# Antibody contacts on a loop and helix of a Vibrio DUF4144 protein

A loop lysine stands out at this site on the target, a DUF4144 family protein from Vibrio: both chains of the starting antibody Fv meet around it. The light chain covers that loop, while the heavy chain also lies against a neighboring helix. All structures and outcomes here come from computational predictions, not from measurements.

Target sequence: MMIQWPCILKLEGDSELLFLASEQDLVLELEALIWSASDRLIDSGGQSYVVRDSTGSYDYEVDGKRLSLEFVTQLIQEHEFSKAGVCITKIQFSSIPEAIQALALET

Starting Fv: VH: QVQLVQSGAEVKKPGASVKVSCKGSGYTSTSFYMHWVRQAPGQRLEWIGEIFPFSGSTKYNQKFKGRVTLTVDISASTAYMELSSLRSEDTAVYYCARDRDLLIIIIWGQGTLVTVSS VL: DVVMTQSPLSLPVTPGEPASISCRSSQSLVDDYGNILLNWYLQKPGQSPQLLIYGASRRASGVPDRFSGSGSGTDFTLKISRVEAEDVGVYYCMQLFETPYTFGQGTKVEIK

Here is the predicted structure of the unmutated complex.
Amino acid sequence: MMIQWPCILKLEGDSELLFLASEQDLVLELEALIWSASDRLIDSGGQSYVVRDSTGSYDYEVDGKRLSLEFVTQLIQEHEFSKAGVCITKIQFSSIPEAIQALALET
Amino acid sequence: QVQLVQSGAEVKKPGASVKVSCKGSGYTSTSFYMHWVRQAPGQRLEWIGEIFPFSGSTKYNQKFKGRVTLTVDISASTAYMELSSLRSEDTAVYYCARDRDLLIIIIWGQGTLVTVSS
Amino acid sequence: DVVMTQSPLSLPVTPGEPASISCRSSQSLVDDYGNILLNWYLQKPGQSPQLLIYGASRRASGVPDRFSGSGSGTDFTLKISRVEAEDVGVYYCMQLFETPYTFGQGTKVEIK
Repeated sequence: MMIQWPCILKLEGDSELLFLASEQDLVLELEALIWSASDRLIDSGGQSYVVRDSTGSYDYEVDGKRLSLEFVTQLIQEHEFSKAGVCITKIQFSSIPEAIQALALET
Repeated sequence: QVQLVQSGAEVKKPGASVKVSCKGSGYTSTSFYMHWVRQAPGQRLEWIGEIFPFSGSTKYNQKFKGRVTLTVDISASTAYMELSSLRSEDTAVYYCARDRDLLIIIIWGQGTLVTVSS
Repeated sequence: DVVMTQSPLSLPVTPGEPASISCRSSQSLVDDYGNILLNWYLQKPGQSPQLLIYGASRRASGVPDRFSGSGSGTDFTLKISRVEAEDVGVYYCMQLFETPYTFGQGTKVEIK
């Protein structure tokens, strides 16, 4: 299987999402963050992955059913609300890649 | 801890309707699906449908389409299942169940017995 | 609809002995990402179902390691390496590949 980039990283207990354009970006973030087996990488196909620390690298295991566009949209809406209390009820997307790409525009 | 607490047992006549509530607590995220499942006496578990609370979007098992309505009151953290045109074969324990941390159907309510008798 | 078939339907066991439950689906439960969309639940007497295994082989949090799941495609197995008295109840497999989601008939595990 192959991770579809860009991705978002969701940390357990945190409504803010991290946009990741590539695996290189993910590796840099994982080395800078306190992360755990409860955190999830979500790719542009809506697939969730558990990140595992392996000797000299990271492994990614698929973790359950693919997320719907509705689910990803709500994650992004919760992210937007957590950042600045911005009105989020009208944020809609036509696809998961579009939804995830919208986070890149904020950085 | 996440908990789902359902409304109490109900006794109904054939042709009536029933509305079962499922109140959630112990969580702050709304990124989950709520599912409804029933179990008639001596029978297997049977998935009724699902609702995404944020959008109100639903999917139903075709066996129940036209008779079941799933709704959510987000401000009350409560999901509802209404089943109409009740028949004796609808006698069952009805469960709400939700996802957690992207795991599908992991947290279950205590169940609500609905008895349909003439 | 995807038909789920369990065997055996009744499984009397002696405490400390292994147990094995089979589940077969009418079609593959593997998606194009390699997810295996098969869960196992235990419903203890008088209780709601509880998740034991997801993704055919992954133990849910808090589930003892004497429980293991295996299989891919259409054939799945739940094993209990050493049955304990608290393991009695009805075990269900469930497919999440497509709606309507469907369960097996259940396997009643009881102490003989």

Numbering is sequential along each chain and follows no antibody scheme.

## Round 1: heavy-chain S31→N/D101→Y

It seems that S31→N/D101→Y, placed in the starting design, is strongly unfavorable to predicted binding. Heavy-chain S31 in CDR-H1 hydrogen-bonds to target E78, while D101 in CDR-H3 sits near the like-charged target E12. Removing that charge might relieve repulsion, but the variant has no reliable placement, and neither mutation can be blamed alone.

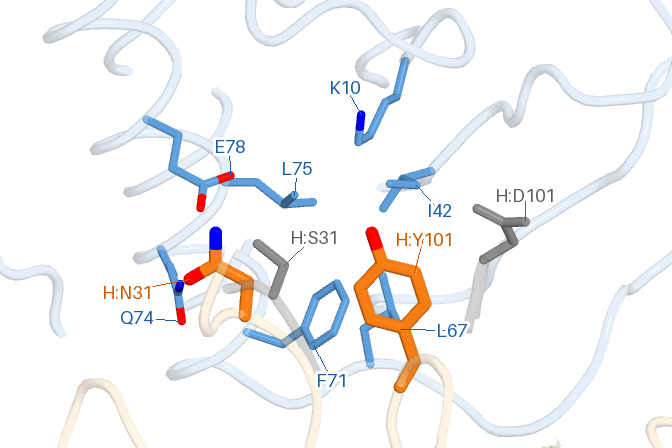
Heavy-chain S31→N/D101→Y overlaid on the earlier pose, with old side chains gray, new ones orange and target residues, including K10, F71 and E78, blue. Dashes in these pictures mark polar contacts in a single prediction; only those that persist from model to model count as bonds in the text.

## Round 2: heavy-chain S31→H

Status of S31→H: predicted affinity diminished versus the running best. A bulkier imidazole replaces the hydroxyl that bonds to target E78. The ring may fit poorly against the helix, though its contacts are uncertain.

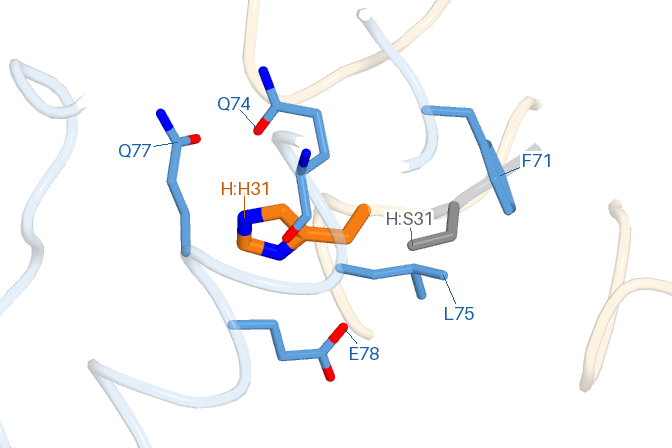
Heavy-chain S31→H beside target F71, Q74, L75 and E78.

## Round 3: heavy-chain S55→A/light-chain R58→A

The modelled interface after S55→A/R58→A is plausibly less stable. Heavy-chain S55 in CDR-H2 hydrogen-bonds to target E70. Light-chain R58 in CDR-L2 bonds to the backbone of target V62 and forms a salt bridge with D63. Alanine side chains can do none of this, a likely explanation, although the variant's pose is unresolved.

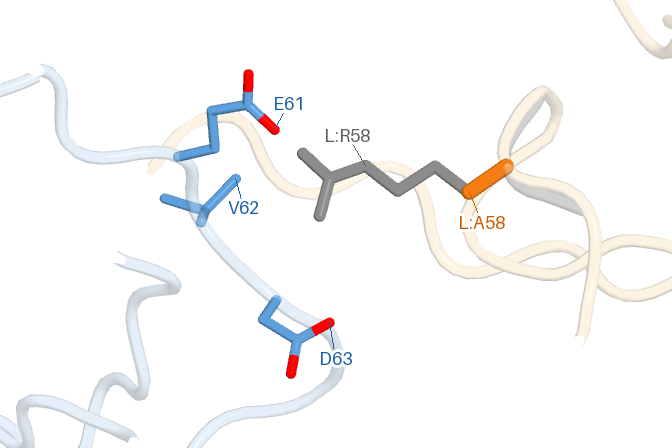
Light-chain R58→A overlaid on the earlier pose near target E61, V62 and D63.

## Round 4: heavy-chain F52→R/S55→I

For the F52→R/S55→I variant, predicted affinity relative to the running best falls. Heavy-chain F52 in CDR-H2 rests against target E70, F71 and Q74. Trading its ring for a flexible cation may spoil that fit, and isoleucine cannot keep the serine's bond to E70. No dependable pose distinguishes these explanations.

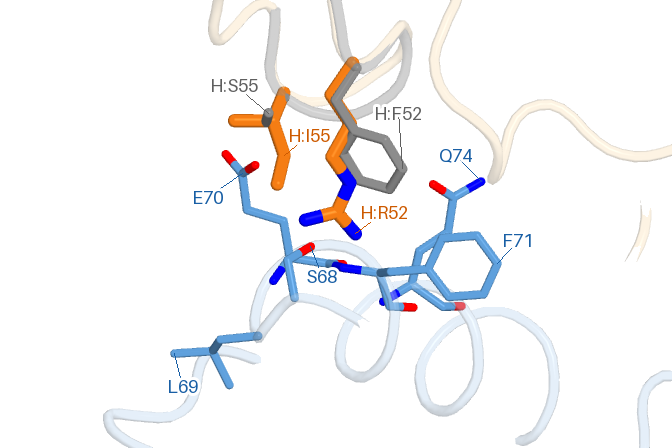
Heavy-chain F52→R/S55→I overlaid on the earlier pose near target E70, F71 and Q74.

## Round 5: heavy-chain S29→G/light-chain F97→L

S29→G/F97→L appears to have essentially no effect on predicted binding. Before and after, heavy-chain position 29 in CDR-H1 only grazes target E78, and light-chain position 97 in CDR-L3 only brushes target K65. Such marginal contacts probably leave little to lose. The start remains the running best.

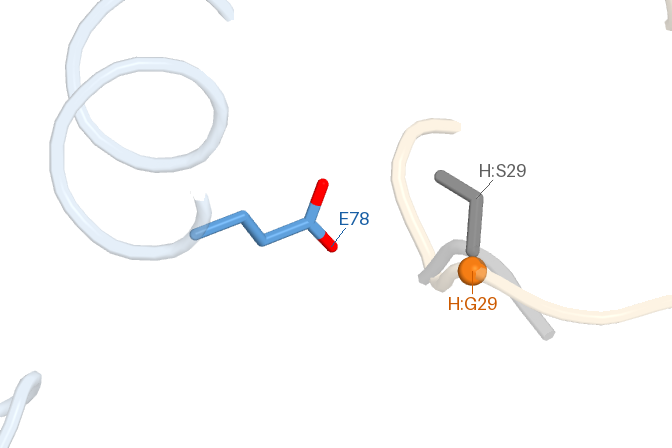
Heavy-chain S29→G beside target E78.

## Round 6: light-chain Y33→N

It seems that Y33→N, placed in the running best, is unfavorable to predicted binding. This CDR-L1 tyrosine hydrogen-bonds to target Q4 and lies against Q47 and R66. Asparagine's placement is uncertain, but it probably lacks the reach and surface to do both jobs.

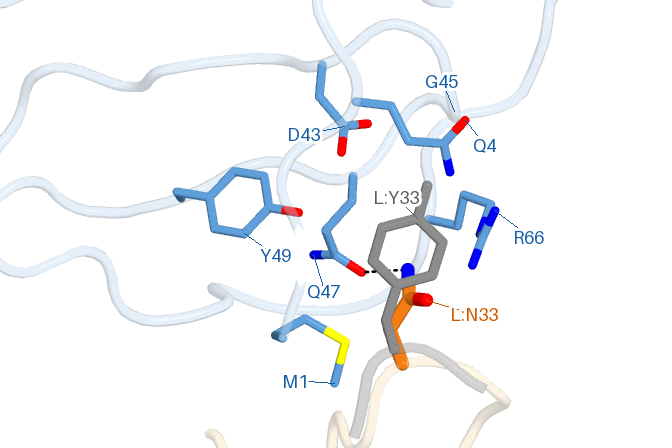
Light-chain Y33→N among target Q4, Q47 and R66.

## Round 7: heavy-chain D101→Y/light-chain Y33→T

Status of D101→Y/Y33→T: predicted affinity sharply diminished versus the running best. The light chain loses its ring against target Q47 and R66, while the heavy chain gains bulk where aspartate sits near target E12. The new contacts are unknown. Both variants containing D101→Y fare very poorly, but neither isolates it.

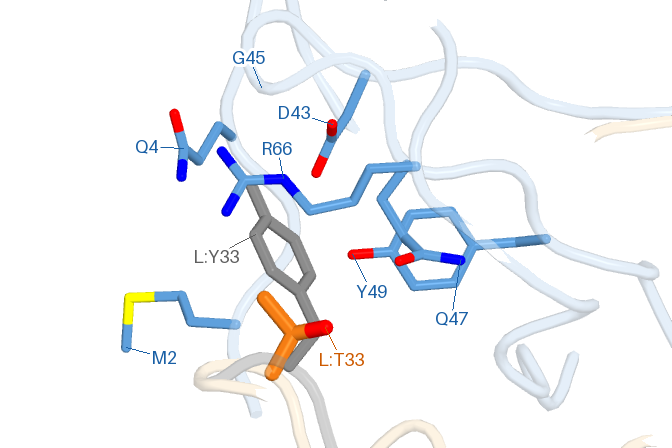
Light-chain Y33→T overlaid on the earlier pose near target Q4, Q47 and R66.

## Round 8: heavy-chain S31→V/light-chain R58→K

The modelled interface after S31→V/R58→K is plausibly more stable. Heavy-chain V31 exchanges serine's hydrogen bond to target E78 for packing against F71, Q74, L75 and E78, suggesting that this partly hydrophobic patch suits a compact nonpolar group.

Light-chain K58 keeps the bond to the target V62 backbone, and the salt bridge moves from target D63 to E61. Heavy-chain S57 loses its bond to target E70. Both mutations carry forward, with their separate contributions unresolved here.

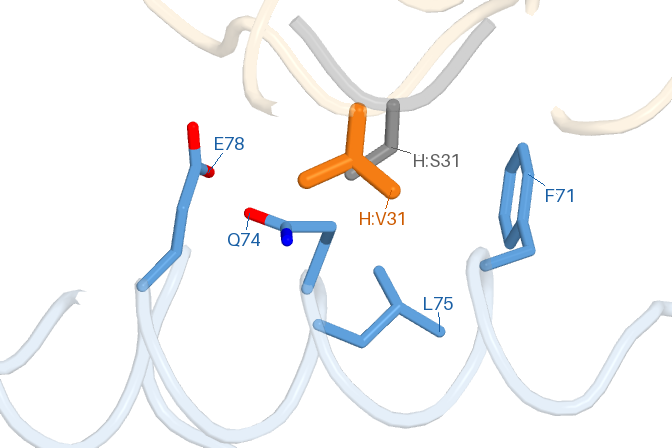
Heavy-chain S31→V beside target F71, Q74, L75 and E78.

## Round 9: heavy-chain S29→Y/S55→I

For the S29→Y/S55→I variant, predicted affinity falls steeply. In the running best, heavy-chain S29 now hydrogen-bonds to target E78, and S55 to target E70. Larger replacements may disrupt both bonds, though the model cannot place this variant reliably.

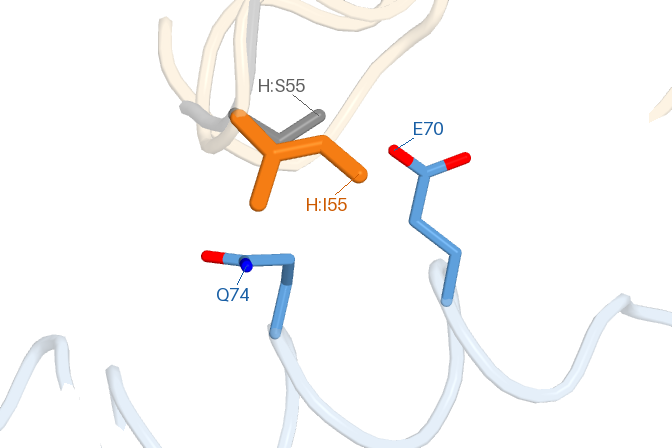
Heavy-chain S55→I overlaid on the earlier pose near target E70 and Q74.

## Round 10: heavy-chain V31→N

V31→N appears to impair predicted binding. Asparagine still contacts target F71 and Q74 and adds a bond to the F71 backbone, but gives up packing against L75 and E78. Heavy-chain T30 loses its bonds to target E78, and heavy-chain Y33 shifts from target F71 to S68. Heavy-chain S57 regains its bond to target E70, apparently without making up the loss.

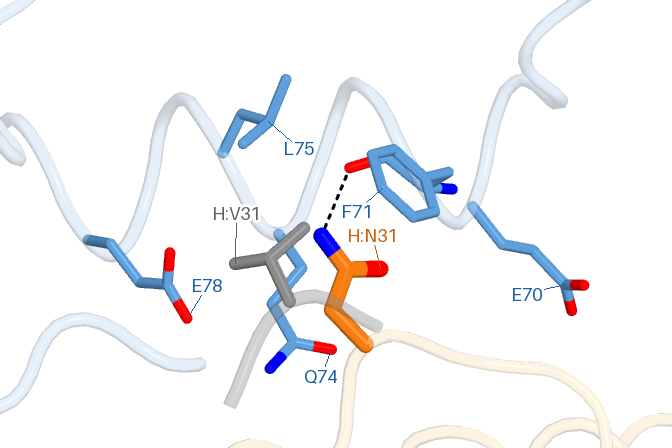
Heavy-chain V31→N beside target F71, Q74, L75 and E78.

## Round 11: light-chain F97→V/Y101→F

It seems that F97→V/Y101→F is highly unfavorable to predicted binding. In CDR-L3, F97 only skims target K65, whereas Y101 hydrogen-bonds to it. The missing hydroxyl is the likelier cause, but the mutations come together and yield no trustworthy pose.

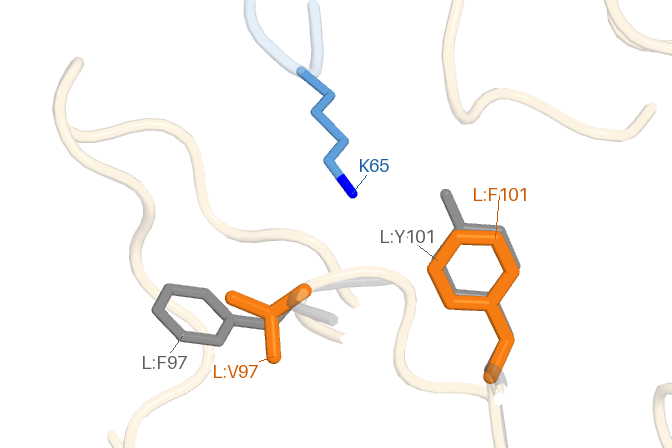
Light-chain F97→V/Y101→F overlaid on the earlier pose near target K65.

## Round 12: heavy-chain R100→K/D101→H

Status of R100→K/D101→H: predicted affinity greatly diminished versus the running best. Heavy-chain R100 has no persistent target contact, and D101 lies near the like charge of target E12. Those contacts do not explain the loss, and the variant's own are uncertain.

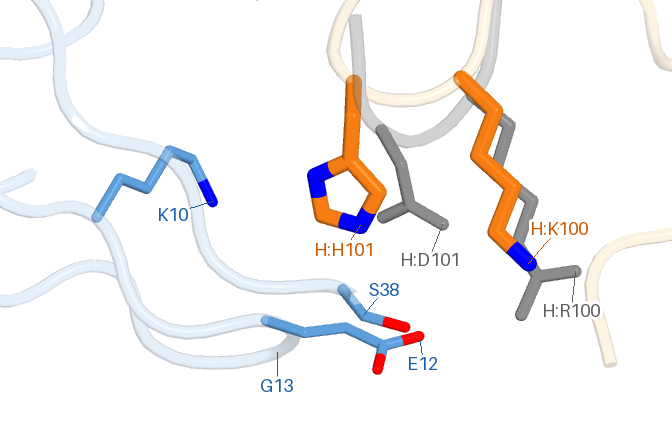
Heavy-chain R100→K/D101→H overlaid on the earlier pose near target K10 and E12.

## Round 13: heavy-chain F54→Y

The modelled interface after F54→Y is plausibly more stable. This CDR-H2 phenylalanine contacts target Q74, Q77 and T89, while tyrosine keeps only Q74. Heavy-chain T30 and V31 also lose their hold on target E78. A hydroxyl may suit these polar surroundings, but the contacts do not account for the gain. Y54 joins the running best.

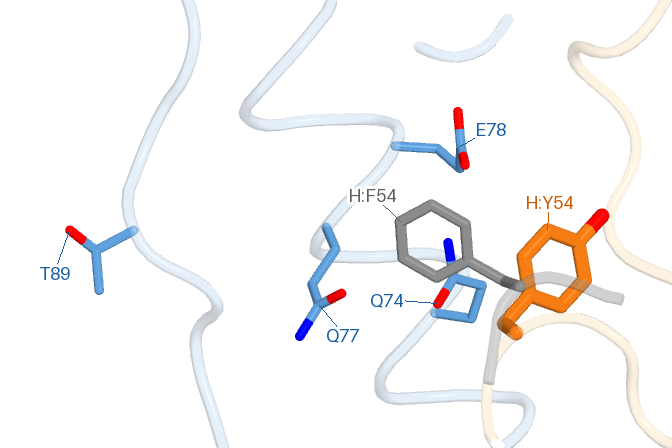
Heavy-chain F54→Y beside target Q74, Q77 and T89.

## Round 14: light-chain D32→W

For the D32→W variant, predicted affinity falls sharply. This CDR-L1 aspartate only grazes target M1 in the running best, although it pairs with target R66 in the starting design. Lost charge complementarity or crowding by the indole could be responsible, but no settled pose shows which.

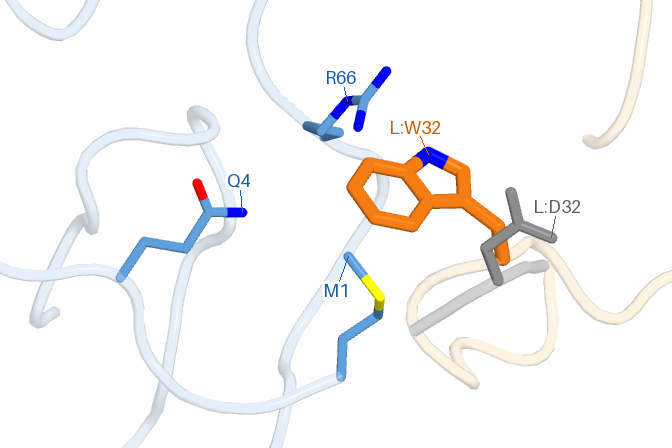
Light-chain D32→W overlaid on the earlier pose near target M1, Q4 and R66.

## Round 15: heavy-chain F32→W/Y33→F

F32→W/Y33→F appears to impair predicted binding severely. In CDR-H1, F32 scarcely reaches target F71, while Y33 rests on it and hydrogen-bonds to target S68 and E70. Phenylalanine lacks the hydroxyl for those bonds, and tryptophan may distort the loop. With the new geometry unclear, either could matter.

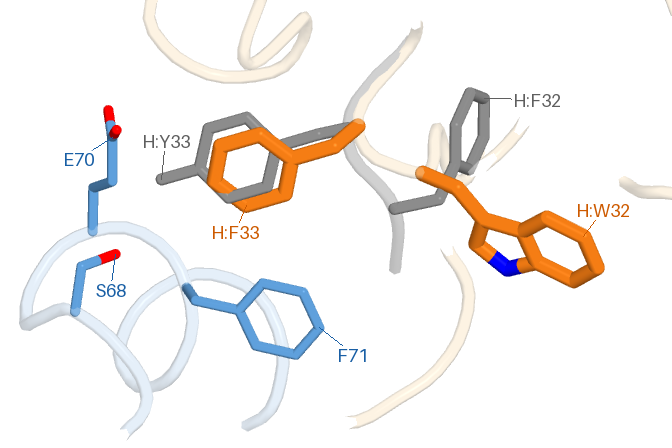
Heavy-chain F32→W/Y33→F overlaid on the earlier pose near target S68, E70 and F71.

## Round 16: heavy-chain V31→S

It seems that V31→S, placed in the running best, is strongly unfavorable to predicted binding. Valine sits against target F71, Q74 and L75, and serine offers less nonpolar surface. Although its pose is uncertain, this lone reversion indicates that the valine itself matters.

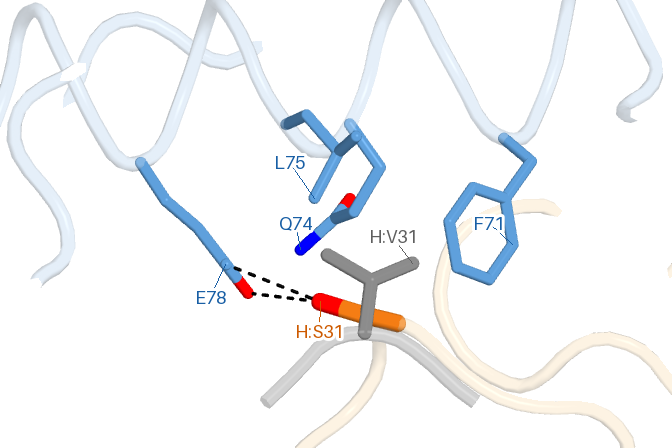
Heavy-chain V31→S beside target F71, Q74, L75 and E78.

## Round 17: heavy-chain S55→R/R100→S

Status of S55→R/R100→S: predicted affinity improved over the running best. Heavy-chain R55 gives up serine's bond to target E70, lies along T73 and K90, and hydrogen-bonds to Q74 and the I91 backbone. Heavy-chain position 100 makes no lasting target contact in either form.

Heavy-chain T30 and V31 recover their contacts with target E78, while heavy-chain Y54, L102 and I104 lose packing against target Q74, L67 and K65, respectively. Arginine's reach is a plausible source of the gain, but an indirect effect of R100→S cannot be excluded. Both carry forward.

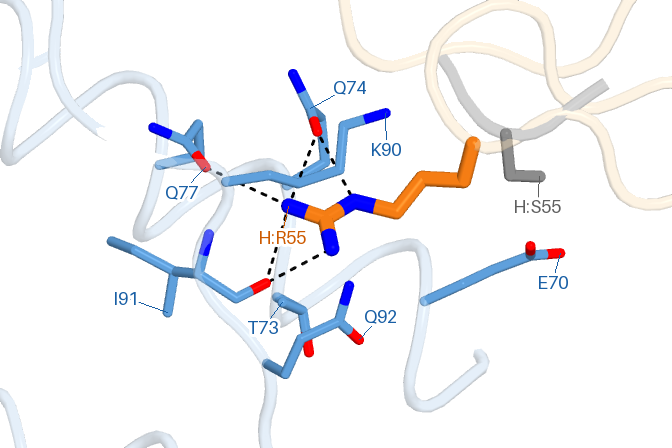
Heavy-chain S55→R among target E70, T73, Q74, K90 and I91.

## The overall best design

The best design combines heavy-chain S31→V/F54→Y/S55→R/R100→S with light-chain R58→K. It is predicted to bind far better than the start, with moderate confidence in the modelled interface.

Final Fv: VH: QVQLVQSGAEVKKPGASVKVSCKGSGYTSTVFYMHWVRQAPGQRLEWIGEIFPYRGSTKYNQKFKGRVTLTVDISASTAYMELSSLRSEDTAVYYCARDSDLLIIIIWGQGTLVTVSS VL: DVVMTQSPLSLPVTPGEPASISCRSSQSLVDDYGNILLNWYLQKPGQSPQLLIYGASKRASGVPDRFSGSGSGTDFTLKISRVEAEDVGVYYCMQLFETPYTFGQGTKVEIK

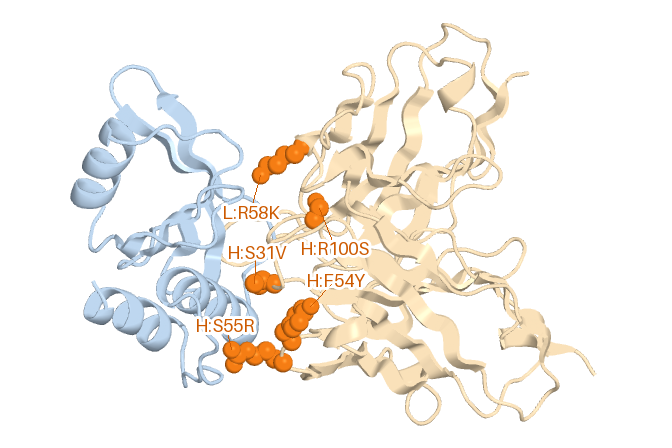
The whole final complex, with the target pale blue, the binder pale orange and side chains that differ from the start as orange spheres.

## What this target wants from a binder

Along the target helix from E70 to E78, the predictions favor a compact hydrophobic side chain at heavy-chain 31, where valine outperforms serine and asparagine. They also favor aromatic heavy-chain Y33, F52 and Y54, with T30 and S57 supplying hydrogen bonds. At heavy-chain 55, a long hydrogen-bond donor reaches target I91, though this arginine is tested only alongside S100.

Around the target loop, the favored arrangement has light-chain Y101 bonding to target K65, acidic light-chain D32 and aromatic Y33 facing target R66, and a cation at light-chain 58 near target E61 and D63.

The predictions argue against histidine at heavy-chain 31, small polar residues at light-chain 33 and tryptophan at light-chain 32. On the weaker evidence of paired mutations, they also discourage alanine or isoleucine at heavy-chain 55, removing the hydroxyl of heavy-chain Y33 or light-chain Y101, and replacing heavy-chain D101 with a ring, despite its apparent charge mismatch.